# Tuning a minibinder against an IstB ATP binding domain

A tryptophan on a target helix was the landmark of this site, lying beside a run of largely hydrophobic strands. The target was an IstB ATP binding domain-containing protein from the Terrabacteria group. The 66-residue starting binder paired two strands with the target's and laid its first helix against that tryptophan.

Target sequence: MTTKNTSTASPTEPQSPAAVSVDQQLRGHLATLKLDAAAQALPGVLQTATDEAWTMTQALEHLLAIEVDATDARRLAGRLRFACLPTTATLDSFDYDAAPGVDAALVRELGTCAYLESATNVLLVGPPGTGKTHLAVGLAHAAAHAGYRTYVTTAADLAARCHKAAIEGRWATTMRFFAGPTLLVIDELGYLPLPAEAASPCFRLWRNGI

Starting binder: MIFSFKGKGKANIHILDPENPNLELIDFLIKEYEKQYDELDDDDDEDEKKSLKKIIEVLKEIKKNN

Co-folded model of the target and the binder:
Amino acid sequence: MTTKNTSTASPTEPQSPAAVSVDQQLRGHLATLKLDAAAQALPGVLQTATDEAWTMTQALEHLLAIEVDATDARRLAGRLRFACLPTTATLDSFDYDAAPGVDAALVRELGTCAYLESATNVLLVGPPGTGKTHLAVGLAHAAAHAGYRTYVTTAADLAARCHKAAIEGRWATTMRFFAGPTLLVIDELGYLPLPAEAASPCFRLWRNGI
Amino acid sequence: MIFSFKGKGKANIHILDPENPNLELIDFLIKEYEKQYDELDDDDDEDEKKSLKKIIEVLKEIKKNN
Repeated sequence: MTTKNTSTASPTEPQSPAAVSVDQQLRGHLATLKLDAAAQALPGVLQTATDEAWTMTQALEHLLAIEVDATDARRLAGRLRFACLPTTATLDSFDYDAAPGVDAALVRELGTCAYLESATNVLLVGPPGTGKTHLAVGLAHAAAHAGYRTYVTTAADLAARCHKAAIEGRWATTMRFFAGPTLLVIDELGYLPLPAEAASPCFRLWRNGI
Repeated sequence: MIFSFKGKGKANIHILDPENPNLELIDFLIKEYEKQYDELDDDDDEDEKKSLKKIIEVLKEIKKNN
């Protein structure tokens, strides 16, 4: 048993019982704190730190970076599921040659997501087939990747939810849902008439984002 | 055409088909944007006022044609 640490131990040799106990406790603490990616990565990180003679700071940074990356991936996946993106359209895949009336410089500026830090309205006006939905979905995709809560809907879905909310008296819940995202995308705005009792609350949503 | 201007709440993207408009929404947008236009300073917000005036004119033309 030693108990005596040697600087020449290879990765394939057994660790001392005290070192194994500390490693097990550390992995247990990470799991208790819900840092599951770090807990799973810990044995490999410790081995690499030994093999490459990392400082304590380098080992900690590497371990926590693994957990940060896993957390960011889970949060991104959640934002993408919530966004309800109707297609896989992105700004990079947009064909400007097929849509000559589109201001590419403005689209690039909007793609930085800087407009989301202010209460900015974006109107895409044009007949069907002019790339409006592709741009709207591409902007929503970029916003979700940049960390913003984004929701994409249609005027038909919005009208149906507003009608249901009017009938059931659930306006506060419905308004809270649509007011929650940092970016709300509404496609086909002029498509359906709204019932009179729902029109004012729905227009208030449009006012707040328009 | 793409219009970008400051609103009140959170950011929104809206898609409008000028050949099939919701006229109640168009009337609402015209009123709201005229209010914003009147609240802006002619000297300090010149570019924003130009953008609002342009979209108001487009919305009124859509309404006139429907």

All structures were predicted, and the outcomes were computed from them rather than measured. Each design was made from, and compared with, the best so far, called the template. Residues numbered above 100 belong to the target, and all others named here belong to the binder.

## 1. Ile2Leu

Ile2Leu ranked level with the template and was not kept. On the first strand, isoleucine touched the target's Leu106 and Leu124, while leucine reached both plus Leu110. This greasy patch seemed to accept either shape.

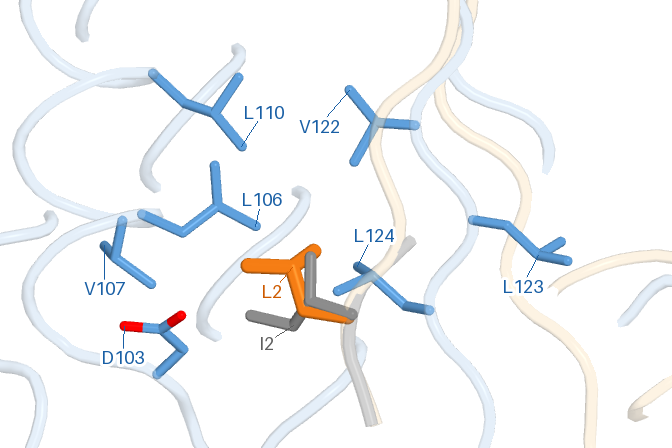
Ile2Leu near Leu106, Leu110 and Leu124, with the old side chain gray, the new one orange and target residues blue. The close-ups each come from a single predicted structure, whose polar contacts are dashed; the text follows the consensus of the predictions, so the two can differ.

## 2. Ile13Ala and Phe28Tyr

Together, Ile13Ala and Phe28Tyr made no appreciable difference, so the template stayed. On the second strand, alanine gave up isoleucine's contacts with Val122, Leu124, Leu139 and Leu183, but retained Val185 and the backbone bonds to Leu184 and Ile186. On the first helix, tyrosine added Pro195 to the ring's partners. Backbone pairing may have sustained position 13, although the mutations could also have offset each other.

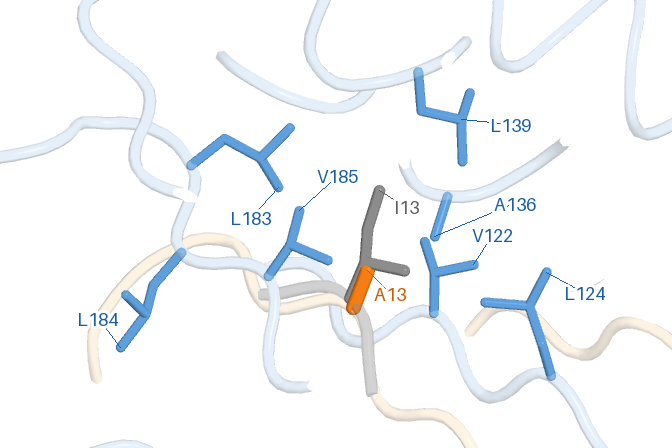
Ile13Ala among the target's Val122, Leu124, Leu139 and Val185.

## 3. Leu16Tyr

Leu16Tyr scored about the same as the template and was set aside. This second-strand position kept its backbone bonds to Leu124 and Gly126, while the side chain traded Val125 for Leu189 and Gly190, apparently an even exchange.

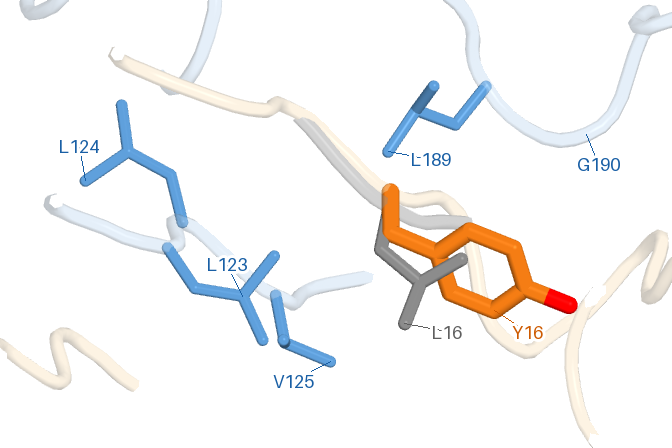
Leu16Tyr beside the target's Val125, Leu189 and Gly190.

## 4. Glu32Ser

Glu32Ser ranked better and became the template. The glutamate, on the first helix, had formed a salt bridge with Arg207, whereas serine found no lasting partner. Exposed salt bridges often contribute little, but the contacts did not explain why removing this one brought a predicted gain.

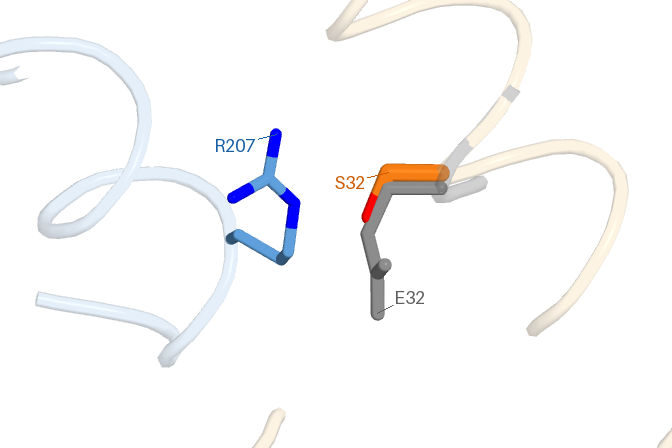
Glu32Ser next to the target's Arg207.

## 5. Phe28Tyr

Alone, Phe28Tyr left the ranking essentially unchanged and was not adopted. Either ring rested against Trp206 and Arg207, suggesting that the hydroxyl added little.

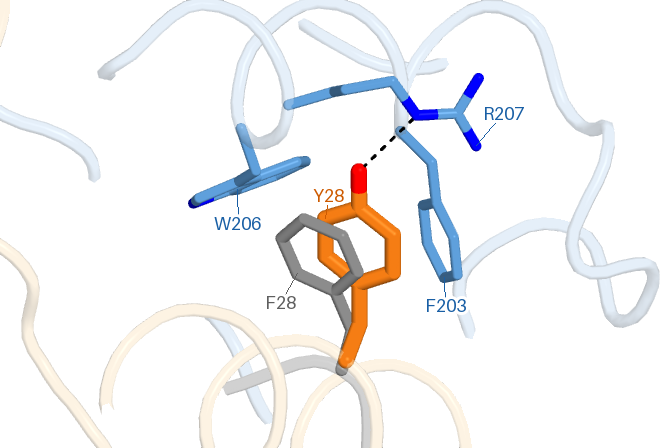
Phe28Tyr with the target's Phe203, Trp206 and Arg207.

## 6. Ala11Leu

Ala11Leu scored far below the template and was dropped. Alanine, at the start of the second strand, had nestled against Tyr115 and Leu116 while its backbone bonded to Leu184. The variant could not be placed reliably, so its contacts were unknown. Leucine was probably too bulky for the space.

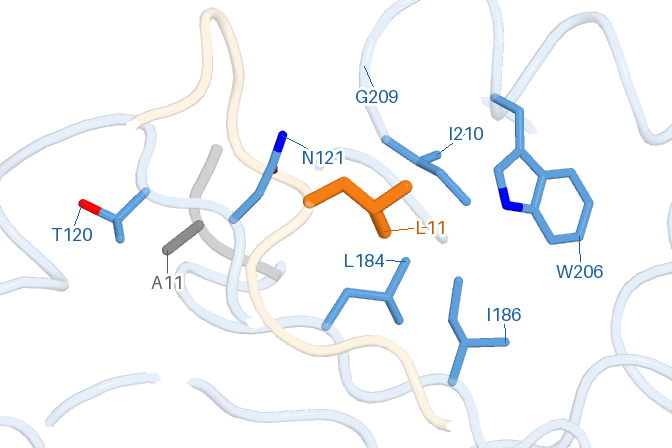
Ala11Leu laid onto the earlier design's pose, near the target's Thr120, Asn121, Leu184 and Trp206.

## 7. Asn22Asp

Asn22Asp was expected to hurt binding, and asparagine stayed. In the loop before the first helix, it had only brushed Tyr191 and Phe203, while aspartate grazed Glu188, Tyr191 and Leu192. A negative charge near Glu188 may have been unfavorable, though such light contacts made that uncertain.

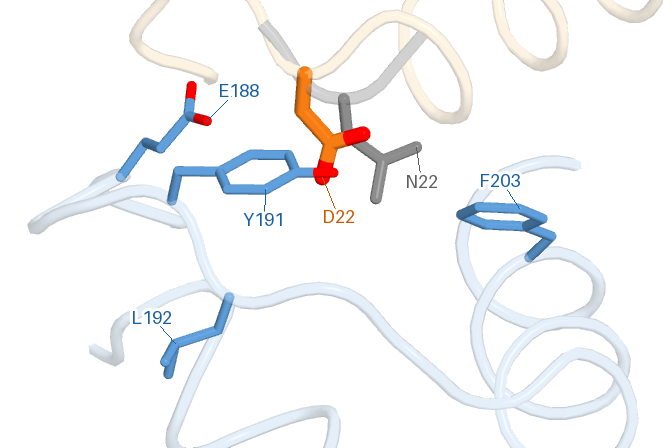
Asn22Asp near the target's Glu188, Tyr191, Leu192 and Phe203.

## 8. Ser4Lys

Ser4Lys gave a predicted gain and was carried forward. Serine, on the first strand, had scarcely reached the target. Lysine lay along Leu106, Leu110 and Thr120 and formed a salt bridge with Glu109. It plausibly suited this spot because its long hydrocarbon stem could cover the leucines while its charged tip met the acid.

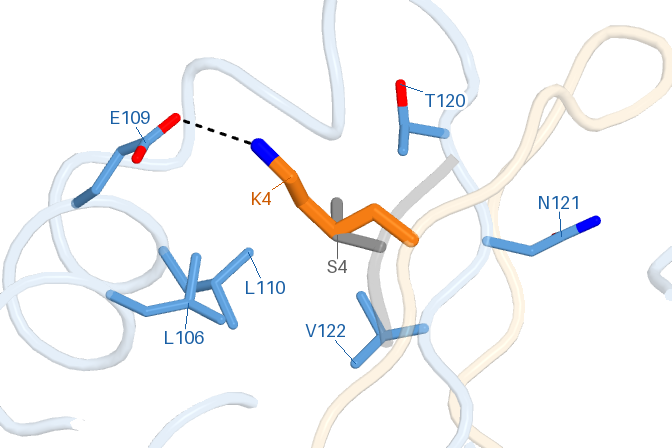
Ser4Lys among the target's Leu106, Glu109, Leu110 and Thr120.

## 9. Phe5Tyr and Leu52Ile

With Phe5Tyr and Leu52Ile, the design ranked far better and took over as template. Neither position changed partners: the first-strand aromatic kept its backbone bond and packing with Asn121, and residue 52, on the second helix, still made no sustained target contact.

Elsewhere, Ser32 gained a hydrogen bond to Trp206, Tyr33 settled against that same tryptophan, and Ile55 reached Leu123, while Leu25 left Phe203. The binder's helices may have seated better, but this design alone could not assign credit to either mutation.

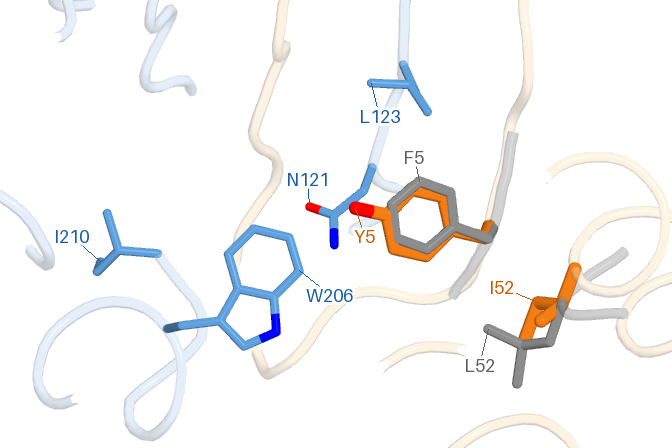
Phe5Tyr and Leu52Ile with the target's Asn121, Leu123, Trp206 and Ile210.

## 10. Asn22Val

A large predicted loss followed Asn22Val, which was discarded. Asparagine had skimmed Gly190, Leu192 and Leu194, but valine held no steady contact. Farther away, Asn12 lost hydrogen bonds to Asn121 and Gly209. Since aspartate also ranked worse, this loop seemed to prefer a neutral amide, which can both donate and accept hydrogen bonds.

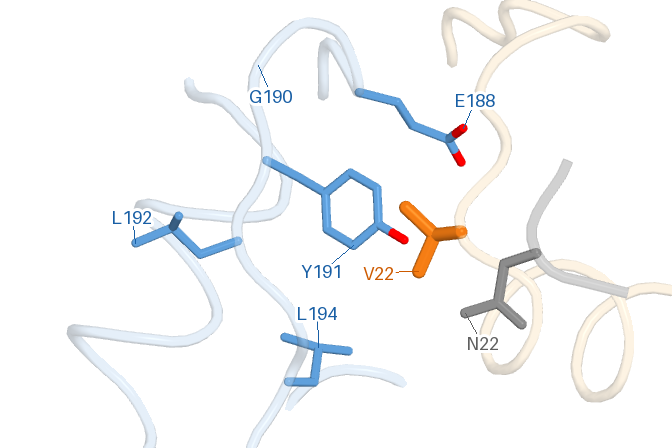
Asn22Val beside the target's Gly190, Leu192 and Leu194.

## 11. Ala11Thr

Ala11Thr ranked worse, leaving the template in place. Threonine preserved the backbone pairing and the Tyr115 contact, added Leu116, Thr120 and Leu183, and hydrogen bonded to the Thr120 backbone. However, neighboring Asn12 lost a hydrogen bond to Asn121. Taken with the leucine result, this suggested that extra bulk crowded the position despite the added contacts.

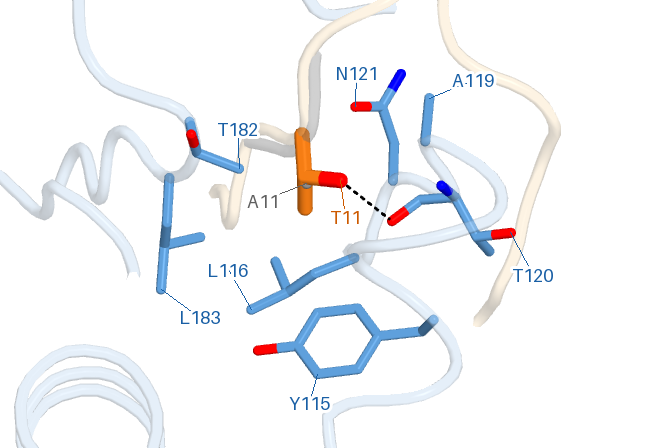
Ala11Thr among the target's Tyr115, Leu116, Thr120 and Leu183.

## 12. Phe3Val

Phe3Val fell far below the template and was rejected. The first-strand backbone bond to Leu123 survived, but the ring's packing against Leu123 and Val125 disappeared. Valine was presumably too short to cover this hydrophobic surface.

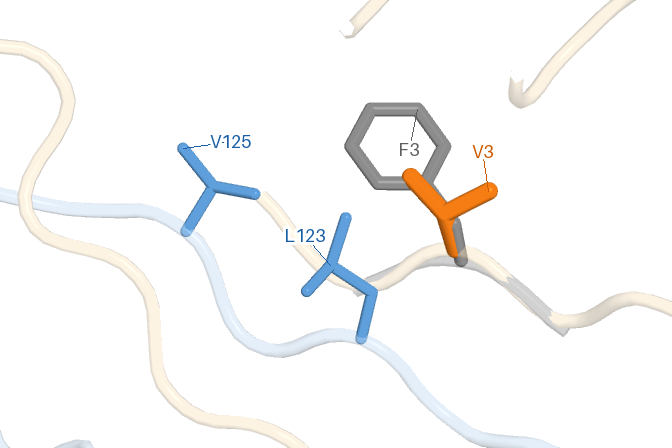
Phe3Val by the target's Leu123 and Val125.

## 13. His14Ile

His14Ile scored above the template and replaced it. Histidine, in the middle of the second strand, had touched Ile186, Leu189 and Trp206. Isoleucine kept the latter two, exchanged Ile186 for Leu123 and Ile210, and preserved the backbone pairing. Adjacent Ile15 also gained a backbone bond to Glu188. A nonpolar, strand-favoring residue likely matched these oily surroundings better than a polar ring.

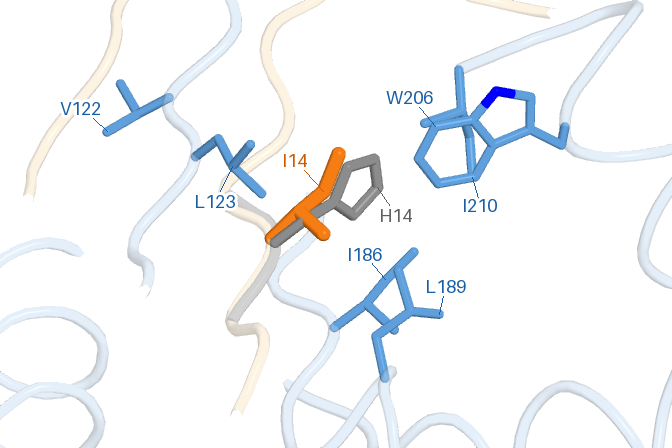
His14Ile among the target's Leu123, Leu189, Trp206 and Ile210.

## 14. Tyr5Phe

The reversion Tyr5Phe ranked far worse, so tyrosine remained. Both rings made the same contacts with Asn121, but Ser32 lost its bond to Trp206, which had appeared in design 9. Because Ile52 was still present, this isolated the tyrosine hydroxyl as important in this template. Its direct contacts did not explain why, although it may have helped position the first helix.

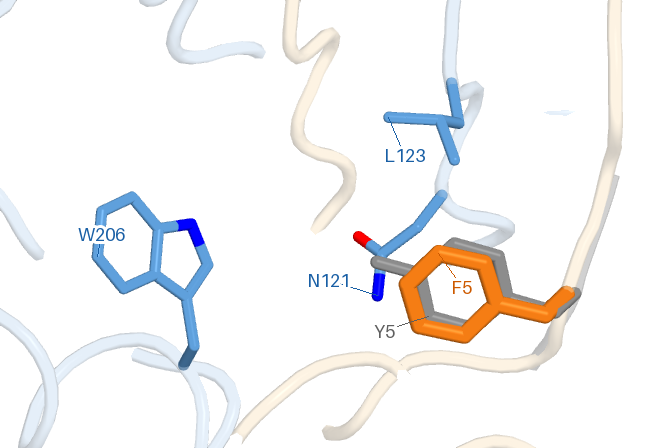
Tyr5Phe near the target's Asn121, Leu123 and Trp206.

## 15. Asn12Trp

Asn12Trp produced a large predicted loss and was not retained. On the second strand, tryptophan kept the backbone bonds and reached Leu184, Ile186, Leu205, Trp206 and Gly209, but gave up asparagine's side-chain hydrogen bond to Asn121 and its contact with Ile210. A compact polar fit apparently mattered more than added hydrophobic surface.

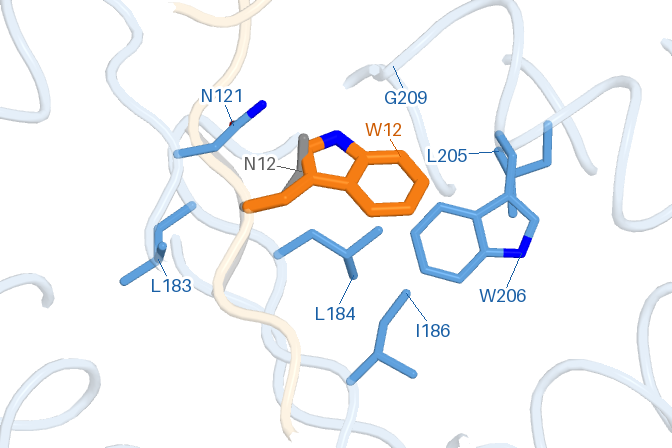
Asn12Trp with the target's Asn121, Leu184, Ile186 and Trp206.

## The final design and what the predictions favored

Design 13 was the best overall and ranked far above the start, carrying Ser4Lys, Phe5Tyr, His14Ile, Glu32Ser and Leu52Ile.

Final binder: MIFKYKGKGKANIIILDPENPNLELIDFLIKSYEKQYDELDDDDDEDEKKSIKKIIEVLKEIKKNN

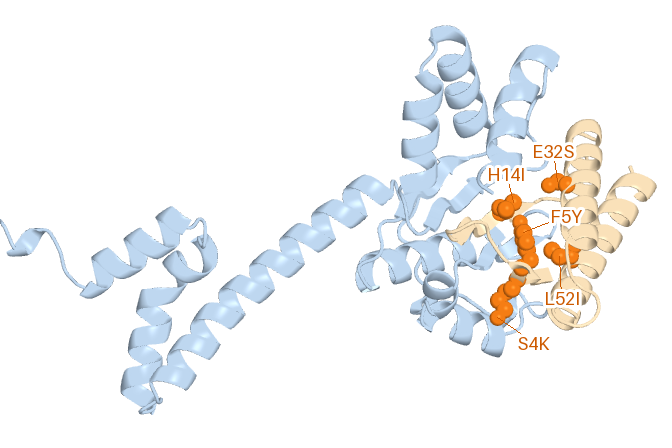
The final complex, with the target pale blue, the binder pale orange and side chains that differ from the start as orange spheres.

The confidently modelled interface rested on backbone pairing by binder residues 1 to 5 and 11 to 16. On the first strand, the predictions favored phenylalanine at 3 over Leu123 and Val125, lysine at 4 beside Glu109, and tyrosine at 5. On the second, they favored small alanine at 11, polar asparagine at 12 and hydrophobic isoleucine at 14. Beyond the strands, they preferred asparagine at 22 and serine over glutamate at 32, near Trp206. Positions 2, 16 and 28 tolerated the alternatives tried.

The changes to avoid, by these predictions, were enlarging 11 or 12, shortening 3, removing the hydroxyl at 5, and putting an acid or a branched hydrophobic residue at 22.